The target is a DUF4158 domain-containing protein from Actinomycetes.

Target sequence: MARLRSFPEIGRVELIRHFTLTDADEAFLRKFRTGRNLFGAAVQLCALPWLGYVPDDVSSAPAAAVGRLSQCLGVPMGELRDYGARSQTRTDHLREIAAYAGWRCAAGTMSSSPSRCGA

Starting nanobody, numbered sequentially along the chain: DVQLQESGGGLVQAGGSLRLSCAASGSFSSASWAGWWRQAPGKEREFVARIYSDGETDLADSVKGRFTISIDSAENTLALQMNRLKPEDTAVYYCFARAGGGYWGQGTQVTVSS

All structures and outcomes described here are model predictions, and none comes from an experiment.

## Candidate 1: positions 52 and 100

The binder changes are Y to E at position 52 in CDR2 and G to D at position 100 in CDR3. The candidate ranks better than the starting design and becomes the running best. Y52 only grazes target E79, and E52 has no steady partner. The backbone hydrogen bond from G100 to target R30 gives way to a faint contact of D100 with E26 and R30. An acid near R30 may be electrostatically useful, but the contacts do not explain the gain.

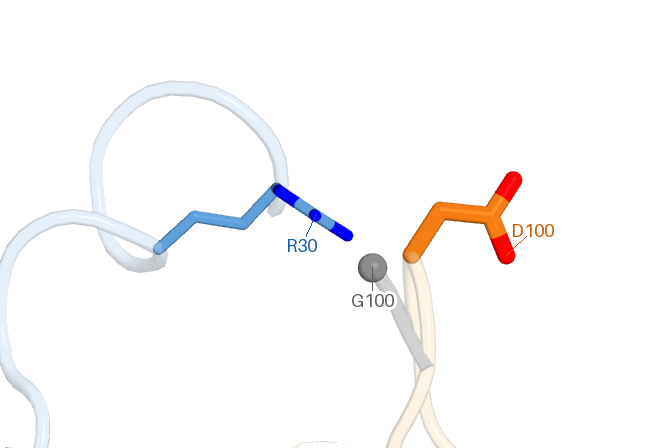
G to D at position 100 beside target R30, with the old side chain gray, the new one orange and target residues blue. The close-ups each come from a single predicted structure, whose polar contacts are dashed; the text follows the consensus of the predictions, so the two can differ.

## Candidate 2: positions 33 and 99

Changing W to F at position 33 in CDR1 and A to P at position 99 in CDR3 ranks far worse than the running best. W33 lies against target T34, G35, L38 and V75 and hydrogen-bonds to the G74 backbone. F33 keeps much of the packing but cannot form that bond. Proline, which has no amide hydrogen and restricts the loop's shape, loses the backbone bond from A99 to target R30. Either loss could be responsible.

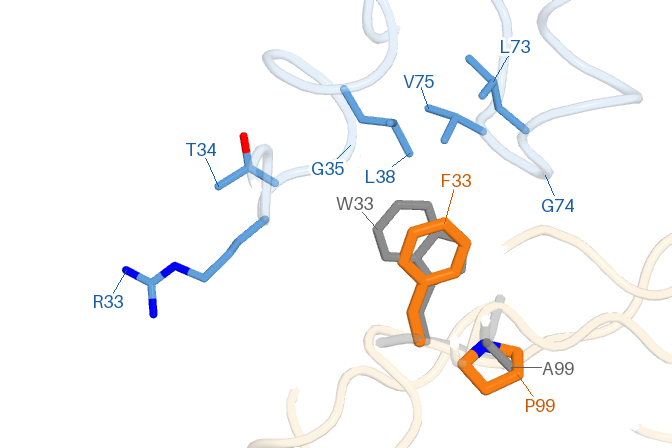
W to F at position 33 and A to P at position 99, with target R33, T34, G35, L38 and L73 to V75.

## Candidate 3: positions 96 and 98

In CDR3, F to N at position 96 and R to I at position 98 are predicted to diminish binding greatly. No reliable pose emerges, so only the old contacts can guide us. F96 covers target L73 and G74, a nonpolar surface that asparagine probably suits poorly. R98 rests on target L38 and L73, forms a salt bridge with E26 and hydrogen-bonds to the C72 backbone. Isoleucine cannot supply those polar interactions.

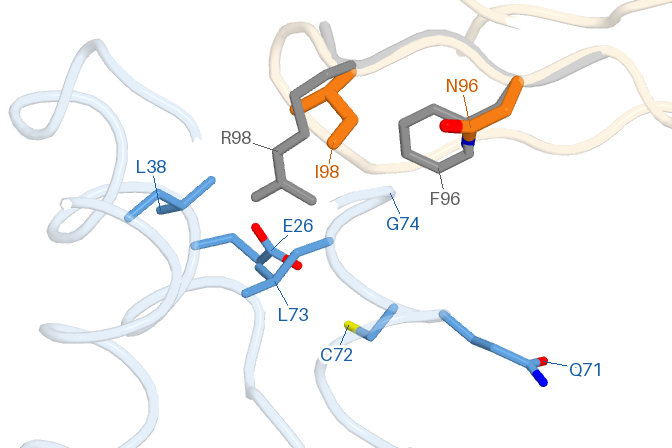
F to N at position 96 and R to I at position 98, overlaid on the earlier pose near target E26, L38 and Q71 to G74.

## Candidate 4: positions 96 and 101

With F to Y at position 96 and G to D at position 101, both in CDR3, the design ranks much lower. Its placement is uncertain. Tyrosine may push a hydroxyl into the snug contact with target L73 and G74, while D101 puts an acid where glycine skims target E26, inviting repulsion.

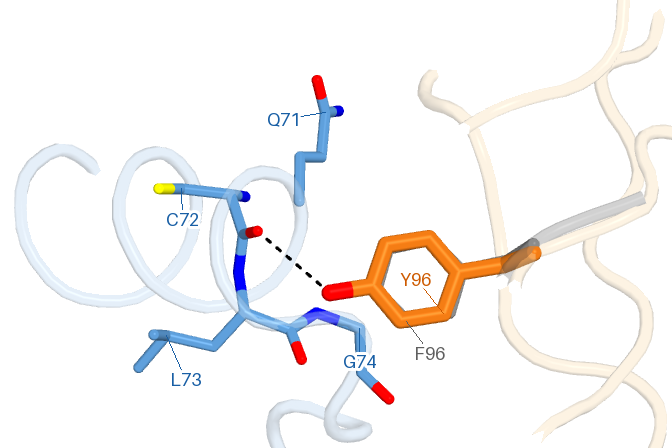
F to Y at position 96, with target Q71, C72, L73 and G74.

## Candidate 5: positions 32 and 98

The changes are S to L at position 32 in CDR1 and R to Y at position 98 in CDR3. This pair ranks higher, and both are carried forward. S32 has no lasting contact, whereas L32 leans on target R30, whose long side chain offers hydrocarbon surface. Y98 retains the packing on target L38 and L73 and replaces the E26 salt bridge with a hydrogen bond, though the bond to C72 goes.

Other binder residues adjust. E52 now meets target T34 and hydrogen-bonds to the G35 backbone. W33 gains packing on L73 but loses its bond to G74, and framework W104 stops packing on Q71. Better nonpolar coverage plausibly explains the gain, but neither change can take the credit alone.

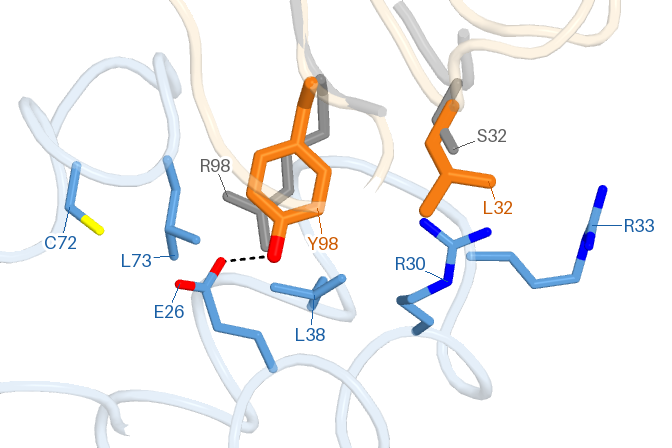
S to L at position 32 and R to Y at position 98, with target E26, R30, R33, L38, C72 and L73.

## Candidate 6: positions 58 and 96

D to S at position 58 in CDR2, together with F to K at position 96, is computed to be strongly unfavorable. The model cannot place this binder with confidence. Removing D58 should ease repulsion from target E79, so suspicion falls on lysine, which brings a charge to the nonpolar surface of target L73 and G74.

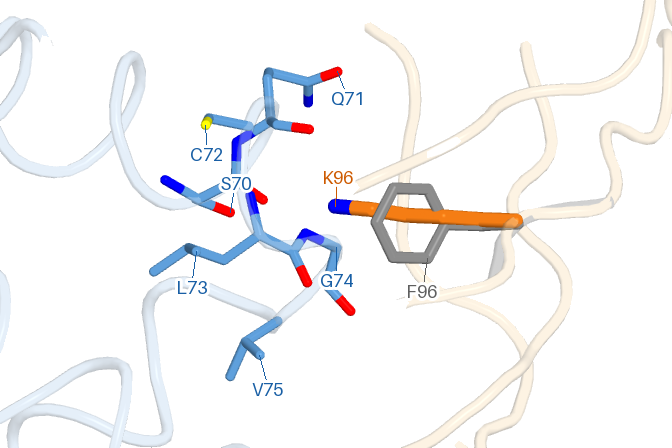
F to K at position 96, overlaid on the earlier pose beside target S70 to V75.

## Candidate 7: positions 33 and 52

Next come W to Q at position 33 and E to Q at position 52, which rank far worse and yield no dependable pose. In the running best, W33 spans target T34, G35, L38, L73 and V75 and hydrogen-bonds to the L73 backbone. Glutamine probably cannot replace that broad ring. Q52 preserves glutamate's shape but may disturb its bond to the target G35 backbone.

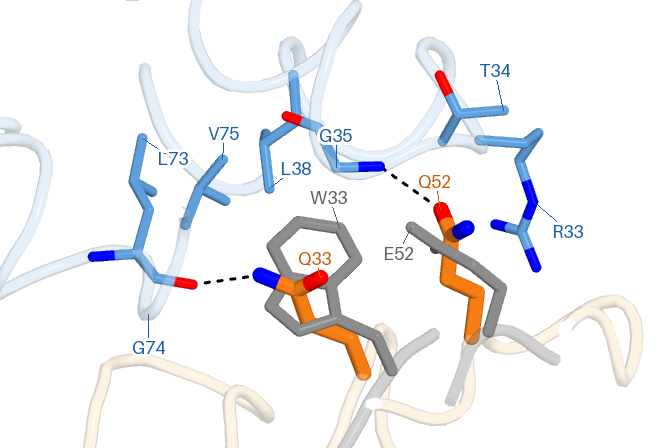
W to Q at position 33 and E to Q at position 52, with target R33 to G35, L38 and L73 to V75.

## Candidate 8: positions 32, 96 and 102

This candidate combines L to D at position 32, F to A at position 96 and G to W at position 102 in CDR3. The set is expected to hurt badly. With the pose unresolved, several causes are possible: leucine no longer covers target R30, alanine may leave a gap over L73 and G74, and tryptophan adds bulk where glycine just brushes E26 and C72.

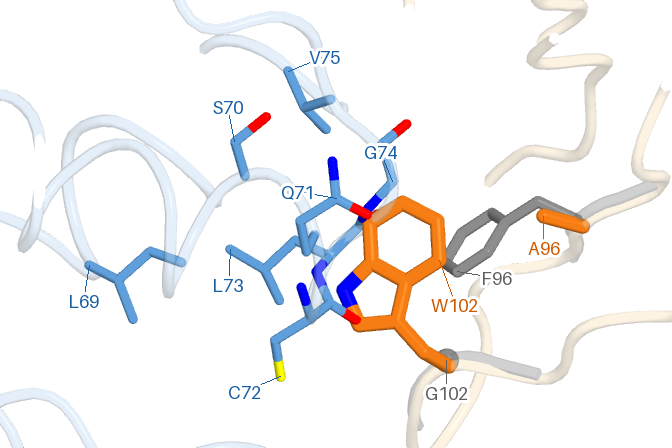
F to A at position 96 and G to W at position 102, overlaid on the earlier pose near target L69 to V75.

## Candidate 9: positions 52, 53 and 98

E to F at position 52 and S to P at position 53, both in CDR2, join Y to R at position 98. The result ranks much lower, and no convincing complex forms. F52 cannot reproduce a side-chain bond to the target G35 backbone, and proline may distort the loop where S53 grazes target R33. Arginine served at position 98 earlier, so its return seems unlikely to explain everything.

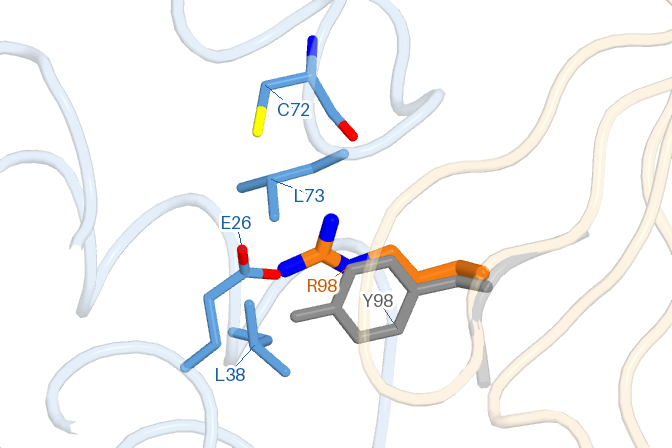
Y to R at position 98, overlaid on the earlier pose with target E26, L38, C72 and L73.

## Candidate 10: positions 32 and 100

Pairing L to D at position 32 with D to S at position 100 is predicted to diminish binding sharply. Yet the new contacts look attractive: D32 forms a salt bridge with target R30, and S100 hydrogen-bonds to the same residue, which D100 hardly reaches. Exposed polar bonds compete with water, so they may not repay the loss of leucine's packing on R30.

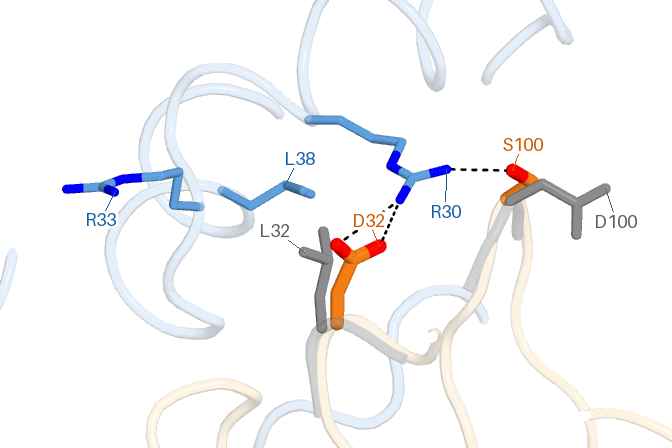
L to D at position 32 and D to S at position 100, with target R30, R33 and L38.

## Candidate 11: positions 33, 50 and 98

Here W to Y at position 33 accompanies R to K at position 50 in CDR2 and Y to R at position 98. The candidate ranks far worse, with no trustworthy pose. Each change resembles the original or restores an earlier residue, but together they alter the ring over target G35 and V75, the salt bridge to E79 and the packing on L38 and L73. Their effects cannot be separated.

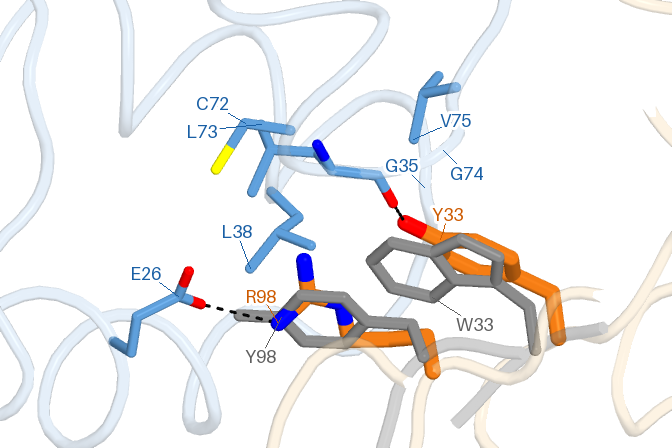
W to Y at position 33 and Y to R at position 98, with target E26, G35, L38 and C72 to V75.

## Candidate 12: positions 33, 58 and 99

The changes are W to F at position 33, D to Y at position 58 and A to Y at position 99. Together they rank better and form the new running best. F33 makes a smaller footprint, on target G35 and V75. Y58 only brushes target R36 and E79, but removes a like charge beside E79. Y99 preserves the backbone bond to target R30.

Binder S30 also gains a backbone bond to target R30, while Y98 now packs against E26 and bonds to its backbone instead of its side chain. Relief of repulsion may contribute to the gain. Since F33 is acceptable here, proline becomes the likelier problem in candidate 2.

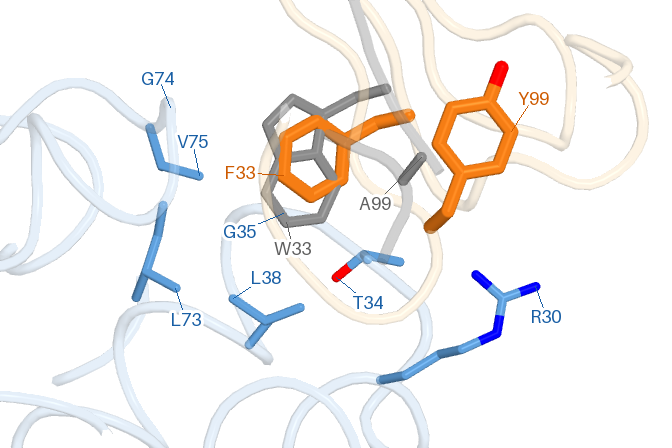
W to F at position 33 and A to Y at position 99, with target R30, T34, G35, L38 and L73 to V75.

## Candidate 13: positions 32 and 100

Restoring the starting residues, L to S at position 32 and D to G at position 100, is computed to be highly unfavorable. The pose becomes uncertain. L32 now rests on target R30 and R33, which serine is too short to cover as well. D100 makes a backbone-to-backbone bond with target A27, and glycine's flexibility may loosen it.

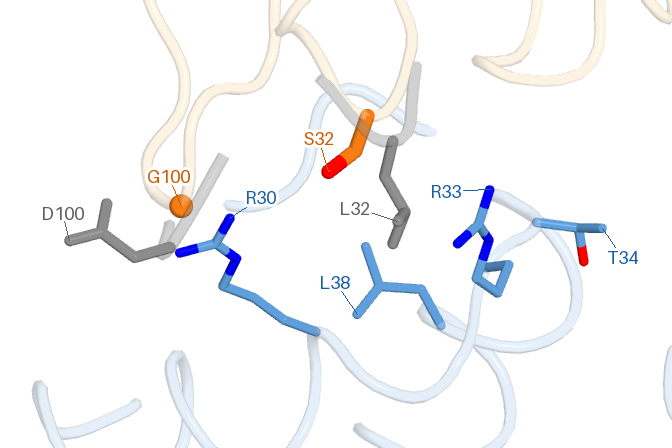
L to S at position 32 and D to G at position 100, with target R30, R33, T34 and L38.

## Candidate 14: positions 98 and 100

With Y to R at position 98 and D to K at position 100, the binder ranks much lower. It finds no clear pose. The ring lying across target E26, L38 and L73 is gone, and the added positive charge in CDR3 may be repelled by target R30.

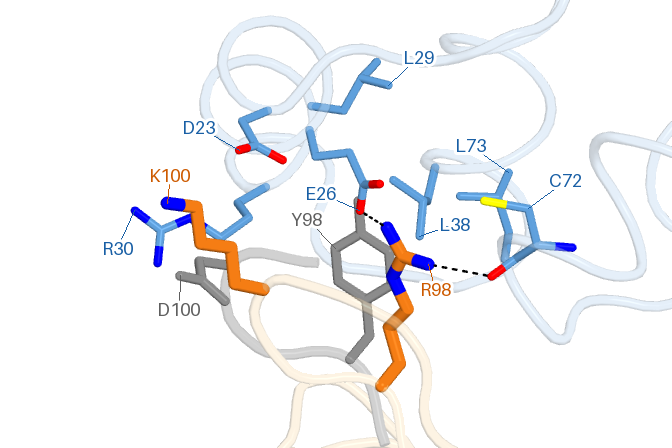
Y to R at position 98 and D to K at position 100, with target D23, E26, L29, R30, L38, C72 and L73.

## Candidate 15: positions 96 and 99

F to R at position 96 and Y to A at position 99 are expected to hurt severely. No reliable placement results. Alanine previously supported the backbone bond to target R30, so the stronger suspect is arginine, a charged replacement for the ring on target L73 and G74.

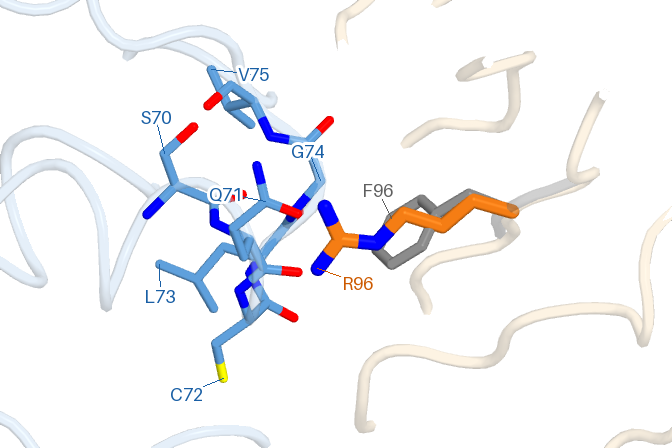
F to R at position 96, overlaid on the earlier pose beside target S70 to V75.

## Candidate 16: positions 32, 100 and 101

Combining L to Y at position 32, D to K at position 100 and G to H at position 101 ranks far worse. Without a settled pose, the causes remain tentative. Tyrosine may fit target R30 and R33 less well than leucine, lysine brings positive charge near R30, and histidine may crowd the loop beside E26.

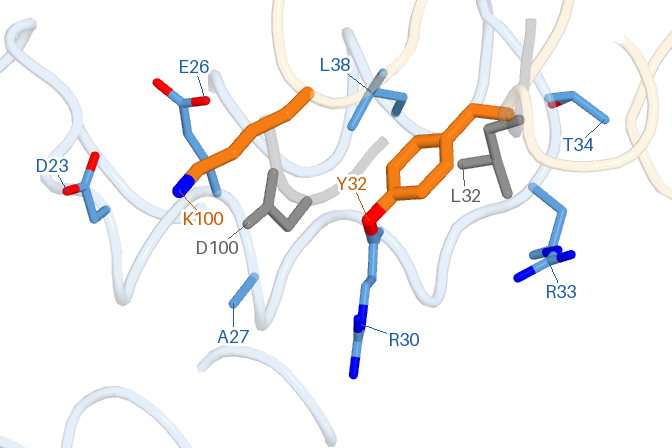
L to Y at position 32 and D to K at position 100, with target D23, E26, A27, R30, R33, T34 and L38.

## Candidate 17: positions 28 and 100

F to I at position 28 in CDR1 and D to S at position 100 leave the ranking essentially unchanged, and the running best stays. Neither residue at position 28 has a steady target contact, and S100 keeps the backbone bond to target A27. Serine's tolerance here suggests that the change at position 32 caused the decline in candidate 10.

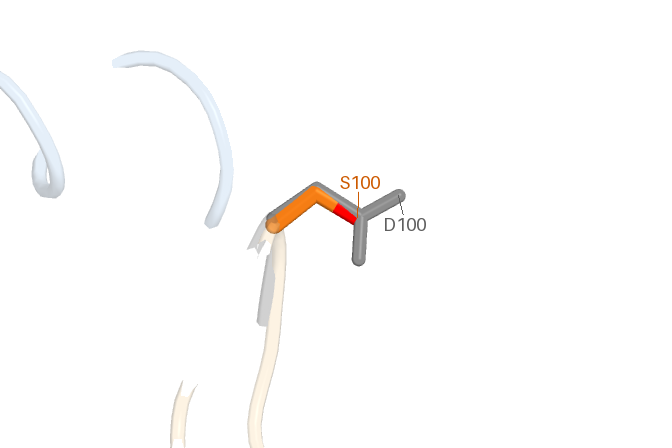
D to S at position 100, with no target residue close enough to be drawn.

## What the target favors

The best design overall is candidate 12, which includes the changes from candidates 1 and 5. It ranks far better than the start, and its interface is predicted with confidence.

Final sequence: DVQLQESGGGLVQAGGSLRLSCAASGSFSSALFAGWWRQAPGKEREFVARIESDGETYLADSVKGRFTISIDSAENTLALQMNRLKPEDTAVYYCFAYYDGGYWGQGTQVTVSS

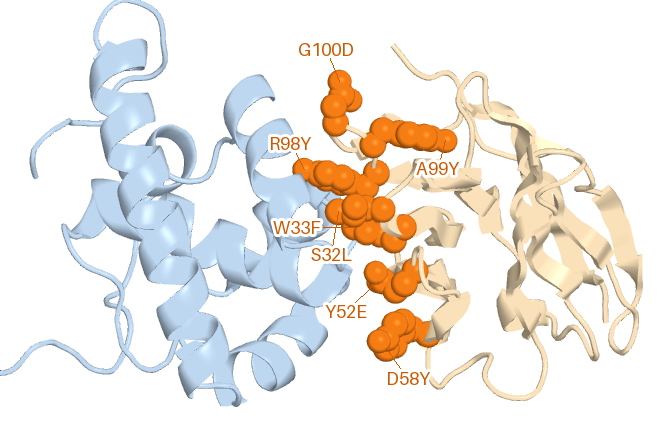
The final complex, with the target pale blue, the binder pale orange and side chains that differ from the start as orange spheres.

The predictions favor aromatic coverage of the target's nonpolar surface: binder F96 on L73 and G74, Y98 on E26, L38 and L73, and F or W at position 33 on G35 and V75. Framework W37 and F47, never varied, extend this coverage to target P76. Every candidate replacing F96 ranks far worse, even with tyrosine, although each also carries other changes.

Around that center, the predictions favor leucine at binder position 32 against target R30 and R33, E52 at the target G35 backbone, R50 paired with target E79, and an uncharged residue at position 58. Binder positions 99, 100 and 102 contribute backbone hydrogen bonds to target R30, A27 and E26, respectively, with aspartate or serine acceptable at 100.

The predictions argue against small or polar replacements for L32, F96 or the ring at 33. Proline at 99, lysine at 100 and larger residues in place of G101 or G102 also appear only in poorly ranked combinations. On this target, preserving nonpolar packing and backbone bonds appears to matter more than adding an exposed salt bridge.